# Shaping a nanobody against AclJ

How does a binder cover a surface that is partly greasy and partly charged? This site on AclJ, from Actinomycetes, mixes small helical alanines, an aromatic loop residue and a stretch of strand with arginine, glutamate and glutamine. Burying the nonpolar parts is favorable, but any polar group stripped of water needs a new partner.

Target sequence: MLLLEHAGRRTGRVRRAVLEVTDRPGPGRYVVVSGFGDRAQWFRNVTAEPRVRISVGTRRSAPATAHRVPRDRAAALFADYPRRHPRAWARLEPAVRAACGLGPGEPLAPHVPVVELVLDPR

Starting nanobody (VHH): QVQLQESGGGSVQAGGSLTLSCAASGYTDDIFLMGWFRQAPGKENEGVAAIFVDGGDTTYADSVKGRFTISRDNAKDTVYLRMNSLKPEDTAIYYCASFPDGFIGDGGKGYWGQGTQVTVSS

Here is the predicted structure of the unmutated complex.
């Protein structure tokens, strides 16, 4: 689990979201998924202001930078999630599809953004 | 801590109309997405309509576009599904659900109502 502190794009006030870390490509790098699509508040806010703070592991409110994962890599990262987390996915899939406006059987991966959160150098 | 209560279900002839209501109570400040979902006997849970609390954007399943309208009372934590031109294939248990901003894979951080039956007869 990761706590994201991000600036509200309208108010500038700090907002908080709890995100599941779906991959760790290396030290200080955390991959998170915008499973409710590109309309999720946290996703829109980090797109507007990528300098954020994260709490994860032993790090508390540490400065980090959000990077949008390129679409082809994002699709590959997301395609494996149902297999790795079948119980969680069974509960979430109907809501993800509803948020993205997708019917059963339509491919989800093109519609689900992926973000890499990278701790800033100390 | 979010509690959802559906109402408005019932039986109607094909071509008829019903309006479902879903009242949310408890810690509603973090609700990002509310939606209606349905499950017919022998079928998987299907997203019907969803509304994003910020901005009021809506999504619909293709099977209900032009017939169903989701709306939210801005002064209350209540979401409605107005269903017109009902067909026998719309027969299902309809569930209201709400989701906080963020994405958590383990165990469904969504809140679900108990469901209300809609039956459409020929």
């Amino acid at each position: 689990m990761l706590l994201l502190e991000h600036a509200g794009r309208r108010t500038g006030r700090v907002r908080r979201a709890v995100l599941e870390v779906t991959d760790r490509p290396g030290p200080g790098r955390y991959v998170v998924v915008s499973g409710f699509g590109d309309r999720a508040q946290w996703f829109r806010n980090v797109t507007a202001e990528p300098r954020v703070r994260i709490s994860v592991g032993t790090r508390r409110s540490a400065p980090a930078t959000a990077h949008r994962v390129p679409r082809d890599r994002a699709a590959a990262l997301f395609a494996d999630y149902p297999r790795r987390h079948p119980r969680a996915w069974a509960r979430l899939e109907p809501a993800v599809r509803a948020a993205c406006g997708l019917g059963p059987g339509e491919p989800l991966a093109p519609h689900v953004p992926v973000v890499e959160l990278v701790l800033d150098p100390r | 801590q979010v509690q959802l209560q559906e109402s408005g279900g019932g039986s109607v002839q094909a071509g008829g109309s019903l309006t479902l209501s879903c009242a949310a109570s408890g810690y509603t400040d973090d609700i990002f997405l509310m939606g209606w979902f349905r499950q017919a006997p022998g079928k998987e849970n299907e997203g019907v309509a969803a509304i994003f609390v910020d901005g009021g954007d809506t999504t619909y399943a293709d099977s209900v576009k032009g017939r169903f309208t989701i709306s939210r009372d801005n002064a209350k934590d209540t979401v409605y599904l107005r269903m017109n031109s009902l067909k026998p294939e719309d027969t299902a248990i309809y569930y209201c659900a709400s989701f906080p901003d963020g994405f958590i894979g383990d165990g469904g951080k969504g809140y679900w109502g108990q469901g209300t039956q809609v039956t459409v007869s020929s």

All structures and outcomes here are computed, so statements about binding reflect predicted interface quality rather than experiment. Numbering runs sequentially along each chain, without an antibody scheme. Mutations are always in the binder, and each mutant is compared with the incumbent, the best design so far.

## D54Y and F103K

Q: What follows from D to Y at position 54 and F to K at position 103?

A: Predicted affinity falls sharply, and no reliable pose emerges. In CDR2, D54 forms salt bridges with target R9 and R10; in CDR3, F103 rests against target V33, G35 and L92. Losing the bridges or burying a lysine could each be costly.

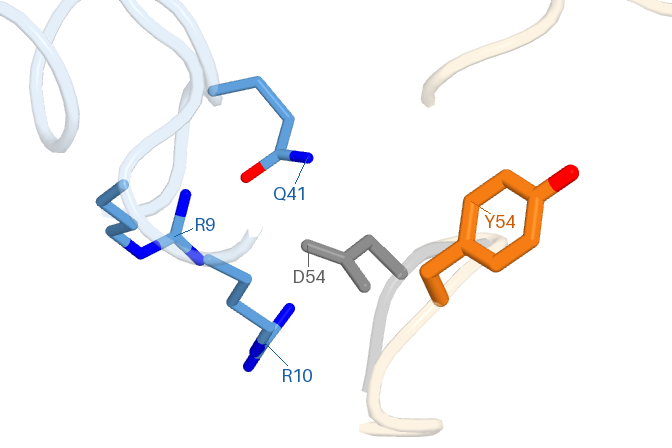
D54Y overlaid on the incumbent's pose, with the old side chain gray, the new one orange and target R9, R10 and Q41 blue. These views use one predicted model apiece and draw its polar contacts as dashes; some don't hold up in repeat predictions, and the text doesn't count them.

## F32Y and I104L

Q: What about F to Y at position 32 with I to L at position 104?

A: Predicted affinity falls. F32, in CDR1, lies against target F36, R39, A40 and Q41, while I104, in CDR3, meets target M1 and V18. The added hydroxyl may fit poorly, but the mutant's placement is too uncertain to tell.

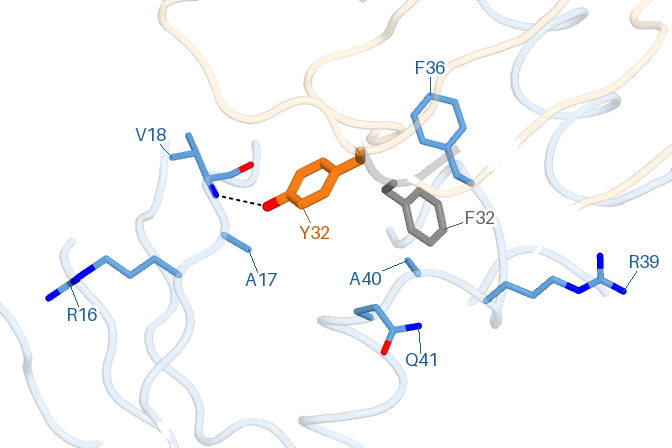
F32Y beside target F36, R39, A40 and Q41.

## F99L and D106E

Q: How does CDR3 take F to L at position 99 and D to E at position 106?

A: Modelled affinity falls steeply, leaving no dependable pose. F99 contacts target F36 and A95, whereas D106 only grazes target E20 and A88. The lost ring is the likelier cause, though it is not tested alone.

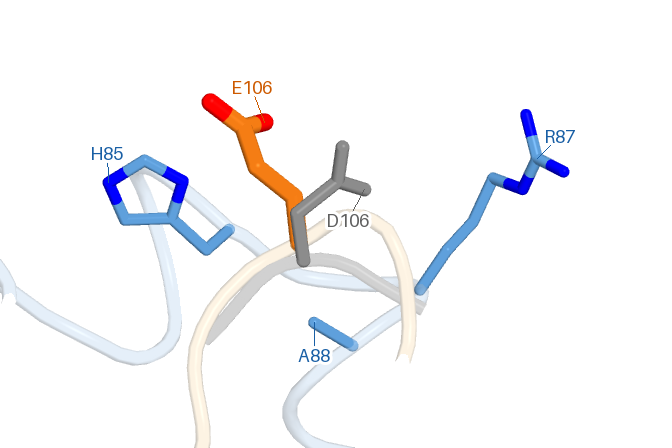
D106E near target H85, R87 and A88.

## F32H and F103K

Q: Suppose F to H at position 32 accompanies F to K at position 103?

A: Predicted affinity falls a long way, and the docking is unresolved. Both mutations put polar side chains where phenyl rings cover the target, around its F36 and L92 respectively, probably sacrificing hydrophobic burial.

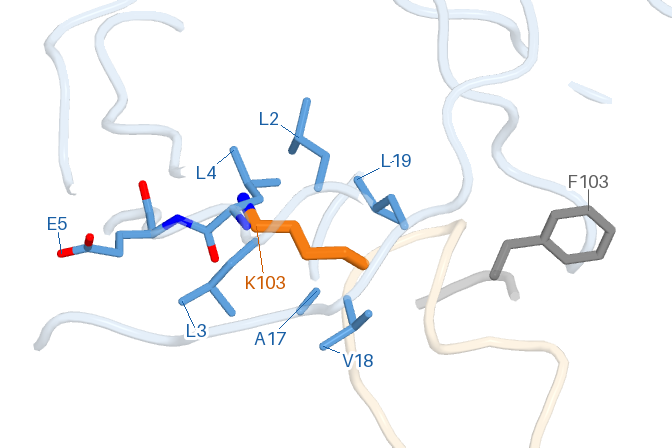
F103K overlaid on the incumbent's pose, near target A17, V18 and L19.

## F52P and G107F

Q: What comes of F to P at position 52 and G to F at position 107?

A: Expected affinity falls heavily, with no settled pose. Proline removes the CDR2 ring that meets target R39 and A99, and restricts the backbone. G107, in CDR3, brushes target A88 and R91, where a ring may lack room.

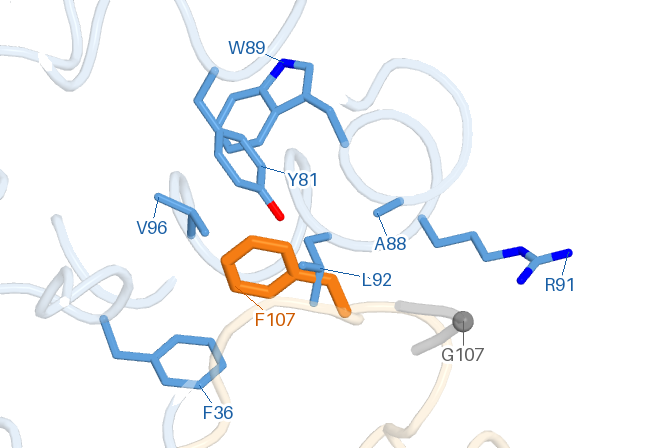
G107F overlaid on the incumbent's pose, near target A88, W89, R91 and L92.

## F32L and I104L

Q: And F to L at position 32 with I to L at position 104?

A: Predicted affinity rises, and this mutant becomes the incumbent. L32 keeps target F36 and A40 while releasing R39 and Q41; L104 adds target L19 to M1 and V18. Elsewhere, binder D30 gains a salt bridge to target R15, and binder D62 no longer sits near the like charge of target E106.

The earlier mutant pairing Y32 with L104 differs only at position 32, so leucine is favored over tyrosine there, perhaps for its compactness.

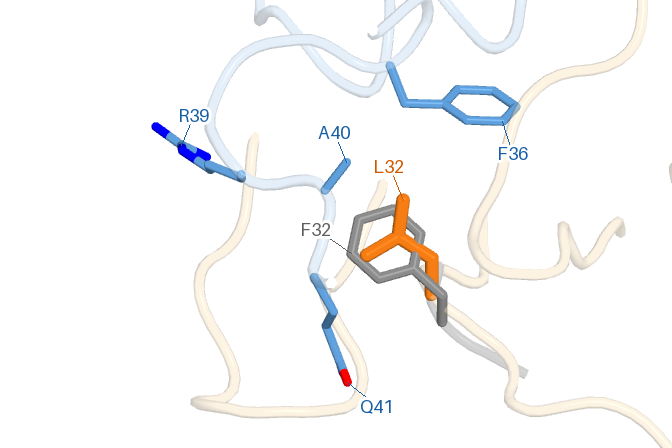
F32L with target F36, R39, A40 and Q41.

## L32I and L33F

Q: How does CDR1 respond to L to I at position 32 and L to F at position 33?

A: Computed affinity falls sharply, and the binder cannot be placed reliably. Both leucines touch target F36, with L33 also reaching target A99. Branching nearer the backbone or extra bulk may spoil that fit.

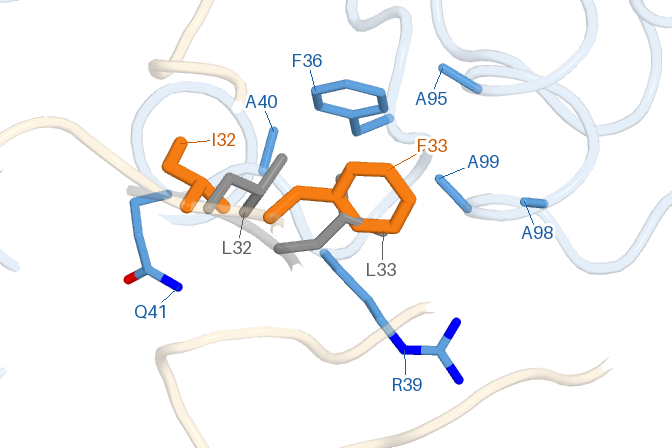
L32I and L33F around target F36, A40 and A99.

## F52Y and F99M

Q: What happens with F to Y at position 52 and F to M at position 99?

A: There is a large fall in predicted affinity, without a trustworthy pose. Tyrosine adds a hydroxyl to the ring beside target R39 and A99, and flexible methionine replaces the ring against target F36 and A95. Either could disturb packing.

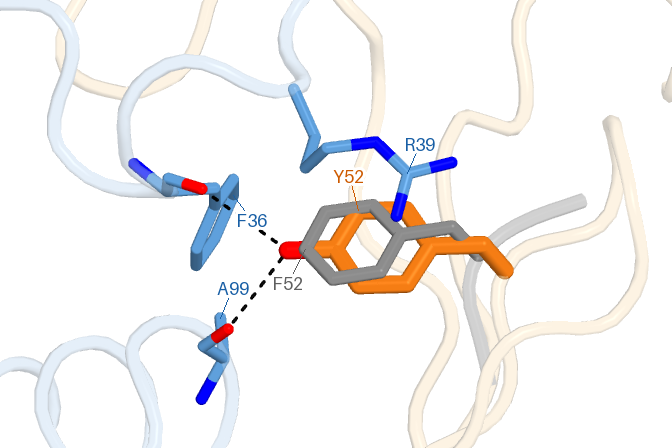
F52Y beside target F36, R39 and A99.

## G102Q and D106Y

Q: What of G to Q at position 102 and D to Y at position 106?

A: Predicted affinity falls far, and the pose becomes uncertain. In CDR3, G102 skims target A17, V18, L19, F36 and W42, and D106 skims target E20, H85 and A88. A glycine with so many neighbors may have no space for a side chain.

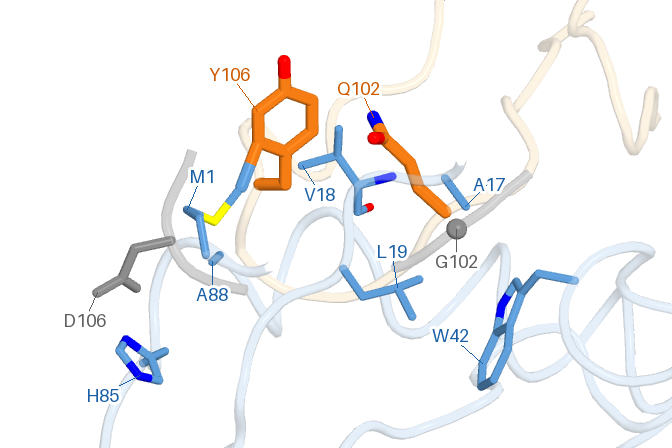
G102Q and D106Y near target V18, W42, H85 and A88.

## D57N and F99I

Q: Where do D to N at position 57 and F to I at position 99 lead?

A: Modelled affinity falls markedly, with no clear docking. CDR2 loses a negative charge lightly touching target R39, and CDR3 again loses its ring against target F36. Both losses may matter.

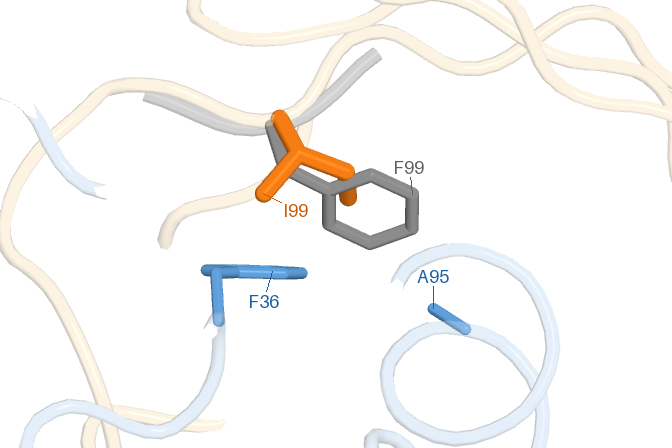
F99I beside target F36 and A95.

## L32Y and F103L

Q: How do L to Y at position 32 and F to L at position 103 fare?

A: Predicted affinity falls steeply, and no convincing pose remains. Tyrosine has already fared worse than leucine beside target A40. At 103, leucine stays hydrophobic but may be too small to span target G35, F36 and L92.

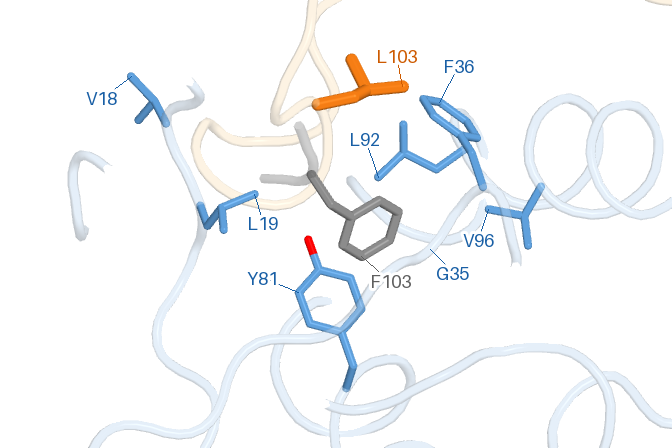
F103L among target G35, F36, L92 and V96.

## D54N and G105T

Q: What follows from D to N at position 54 and G to T at position 105?

A: Predicted affinity rises, and both mutations are carried forward. N54 trades a salt bridge with target R10 for packing and a hydrogen bond with target Q41. In CDR3, T105 packs against target E20 and Y81, where glycine made backbone hydrogen bonds.

Binder D57 gains packing and a salt bridge with target R39, while binder D30 loses target R15 and binder L33 loses target F36. The gains apparently outweigh the losses, though neither mutation can claim sole credit.

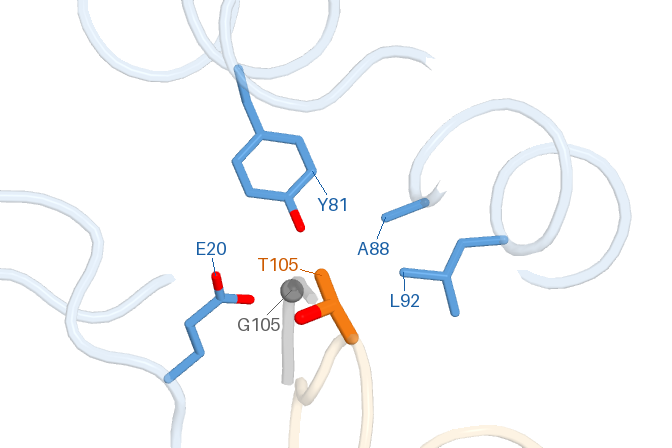
G105T beside target E20 and Y81.

## L32F and T105G

Q: What about L to F at position 32 and T to G at position 105?

A: Expected affinity falls sharply, with the placement in doubt. Glycine gives up threonine's packing against target E20 and Y81, and a ring returns beside target F36. Both residues occur in the starting design, so contacts alone do not explain so large a fall.

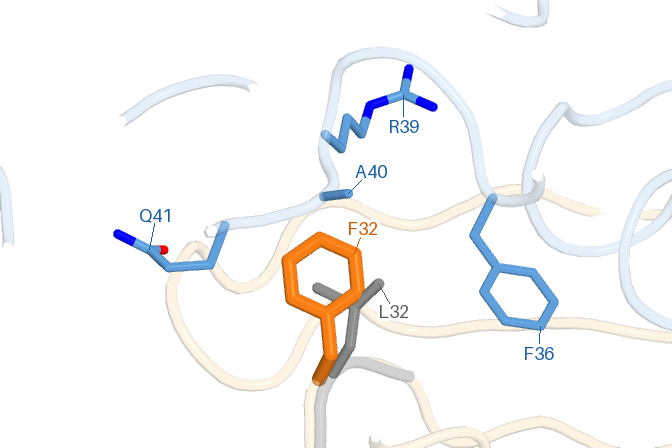
L32F overlaid on the incumbent's pose, near target F36, A40 and Q41.

## P100F and K109L

Q: How does CDR3 take P to F at position 100 and K to L at position 109?

A: Computed affinity rises, making this the incumbent. F100, like the proline, only grazes target F36; L109 brushes target V18, whereas lysine had no steady contact. Binder L33 regains target F36, and binder N54 loses its hydrogen bond to target Q41. These contacts explain little, and the benefit may lie in loop shape.

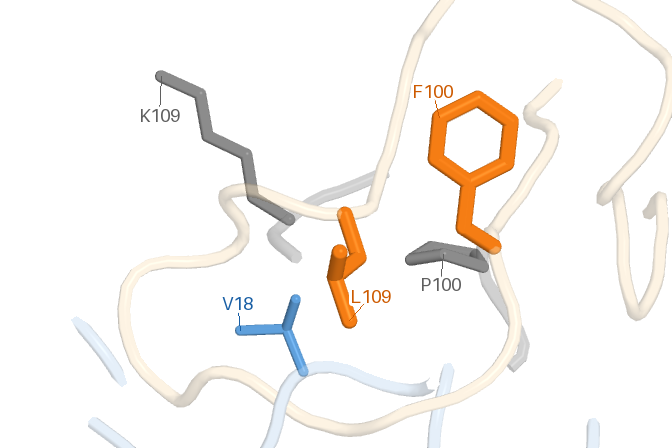
P100F and K109L with target V18.

## F52D and G102W

Q: Suppose F to D at position 52 joins G to W at position 102?

A: Predicted affinity falls heavily, leaving no reliable pose. Aspartate cannot reproduce the ring's packing against target R39 and A99, and tryptophan probably crowds the space near target V18 and W42.

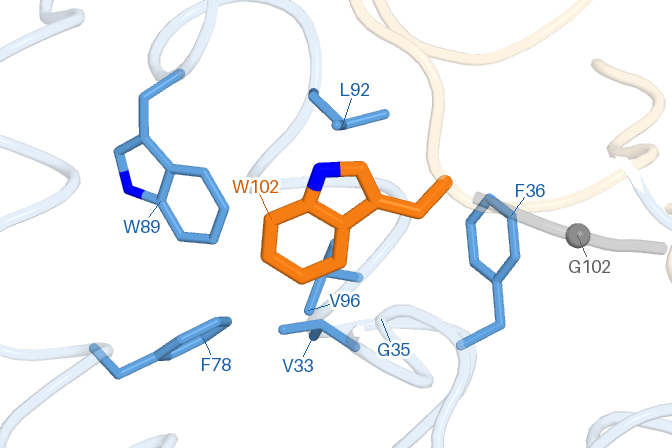
G102W overlaid on the incumbent's pose, near target V33, F36 and L92.

## F100Y and G102D

Q: What comes of F to Y at position 100 and G to D at position 102?

A: Modelled affinity falls greatly, and the docking is unresolved. F100 makes only slight contact with target F36, so suspicion rests more on aspartate, which brings bulk and charge toward target V18, L19 and W42.

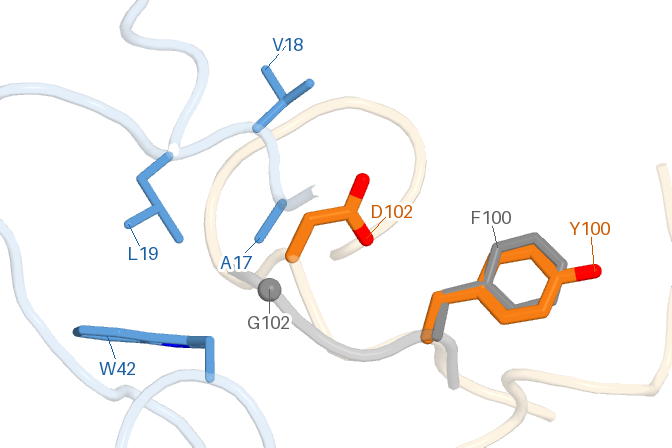
G102D and F100Y near target A17, V18, L19 and W42.

## What AclJ wants from a binder

The best design carries F32L, D54N, P100F, I104L, G105T and K109L, and its predicted affinity is far above that of the start.

Final sequence: QVQLQESGGGSVQAGGSLTLSCAASGYTDDILLMGWFRQAPGKENEGVAAIFVNGGDTTYADSVKGRFTISRDNAKDTVYLRMNSLKPEDTAIYYCASFFDGFLTDGGLGYWGQGTQVTVSS

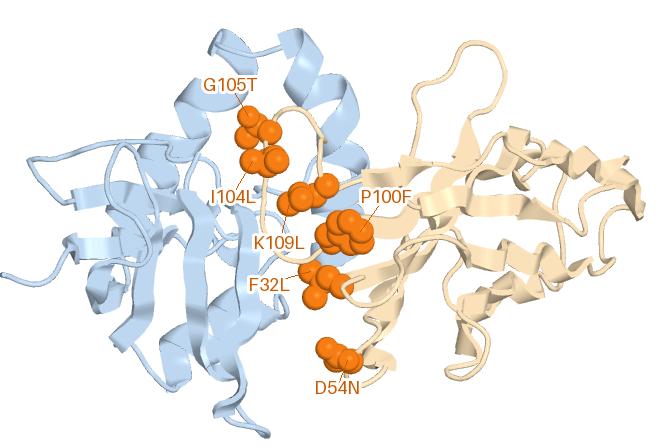
The final complex, with the target pale blue, the binder pale orange and side chains that differ from the start as orange spheres.

The predictions favor hydrophobic cover for target F36, supplied by binder L32, L33, F99 and F103. Binder F37, A50 and F52 extend that cover along the target helix from P94 to A99, and binder L104 covers target V18. Nonpolar residues at binder positions 100 and 109 are favored as a pair, despite little direct contact.

The favored polar groups have specific partners. The backbone of binder F103 hydrogen-bonds with that of target V18 and E20, and binder D101 bonds to the backbone of target Q41 and W42. Binder D57 pairs with target R39, neutral N54 rests against target Q41, and in the final model binder T105 hydrogen-bonds to target E20 and Y81.

The predictions argue against replacing the binder's phenylalanines at 52, 99 and 103, adding a side chain at 102, or exchanging the leucine at 32. These warnings are inferred from paired mutations, but they suggest that shape matters here as much as hydrophobicity.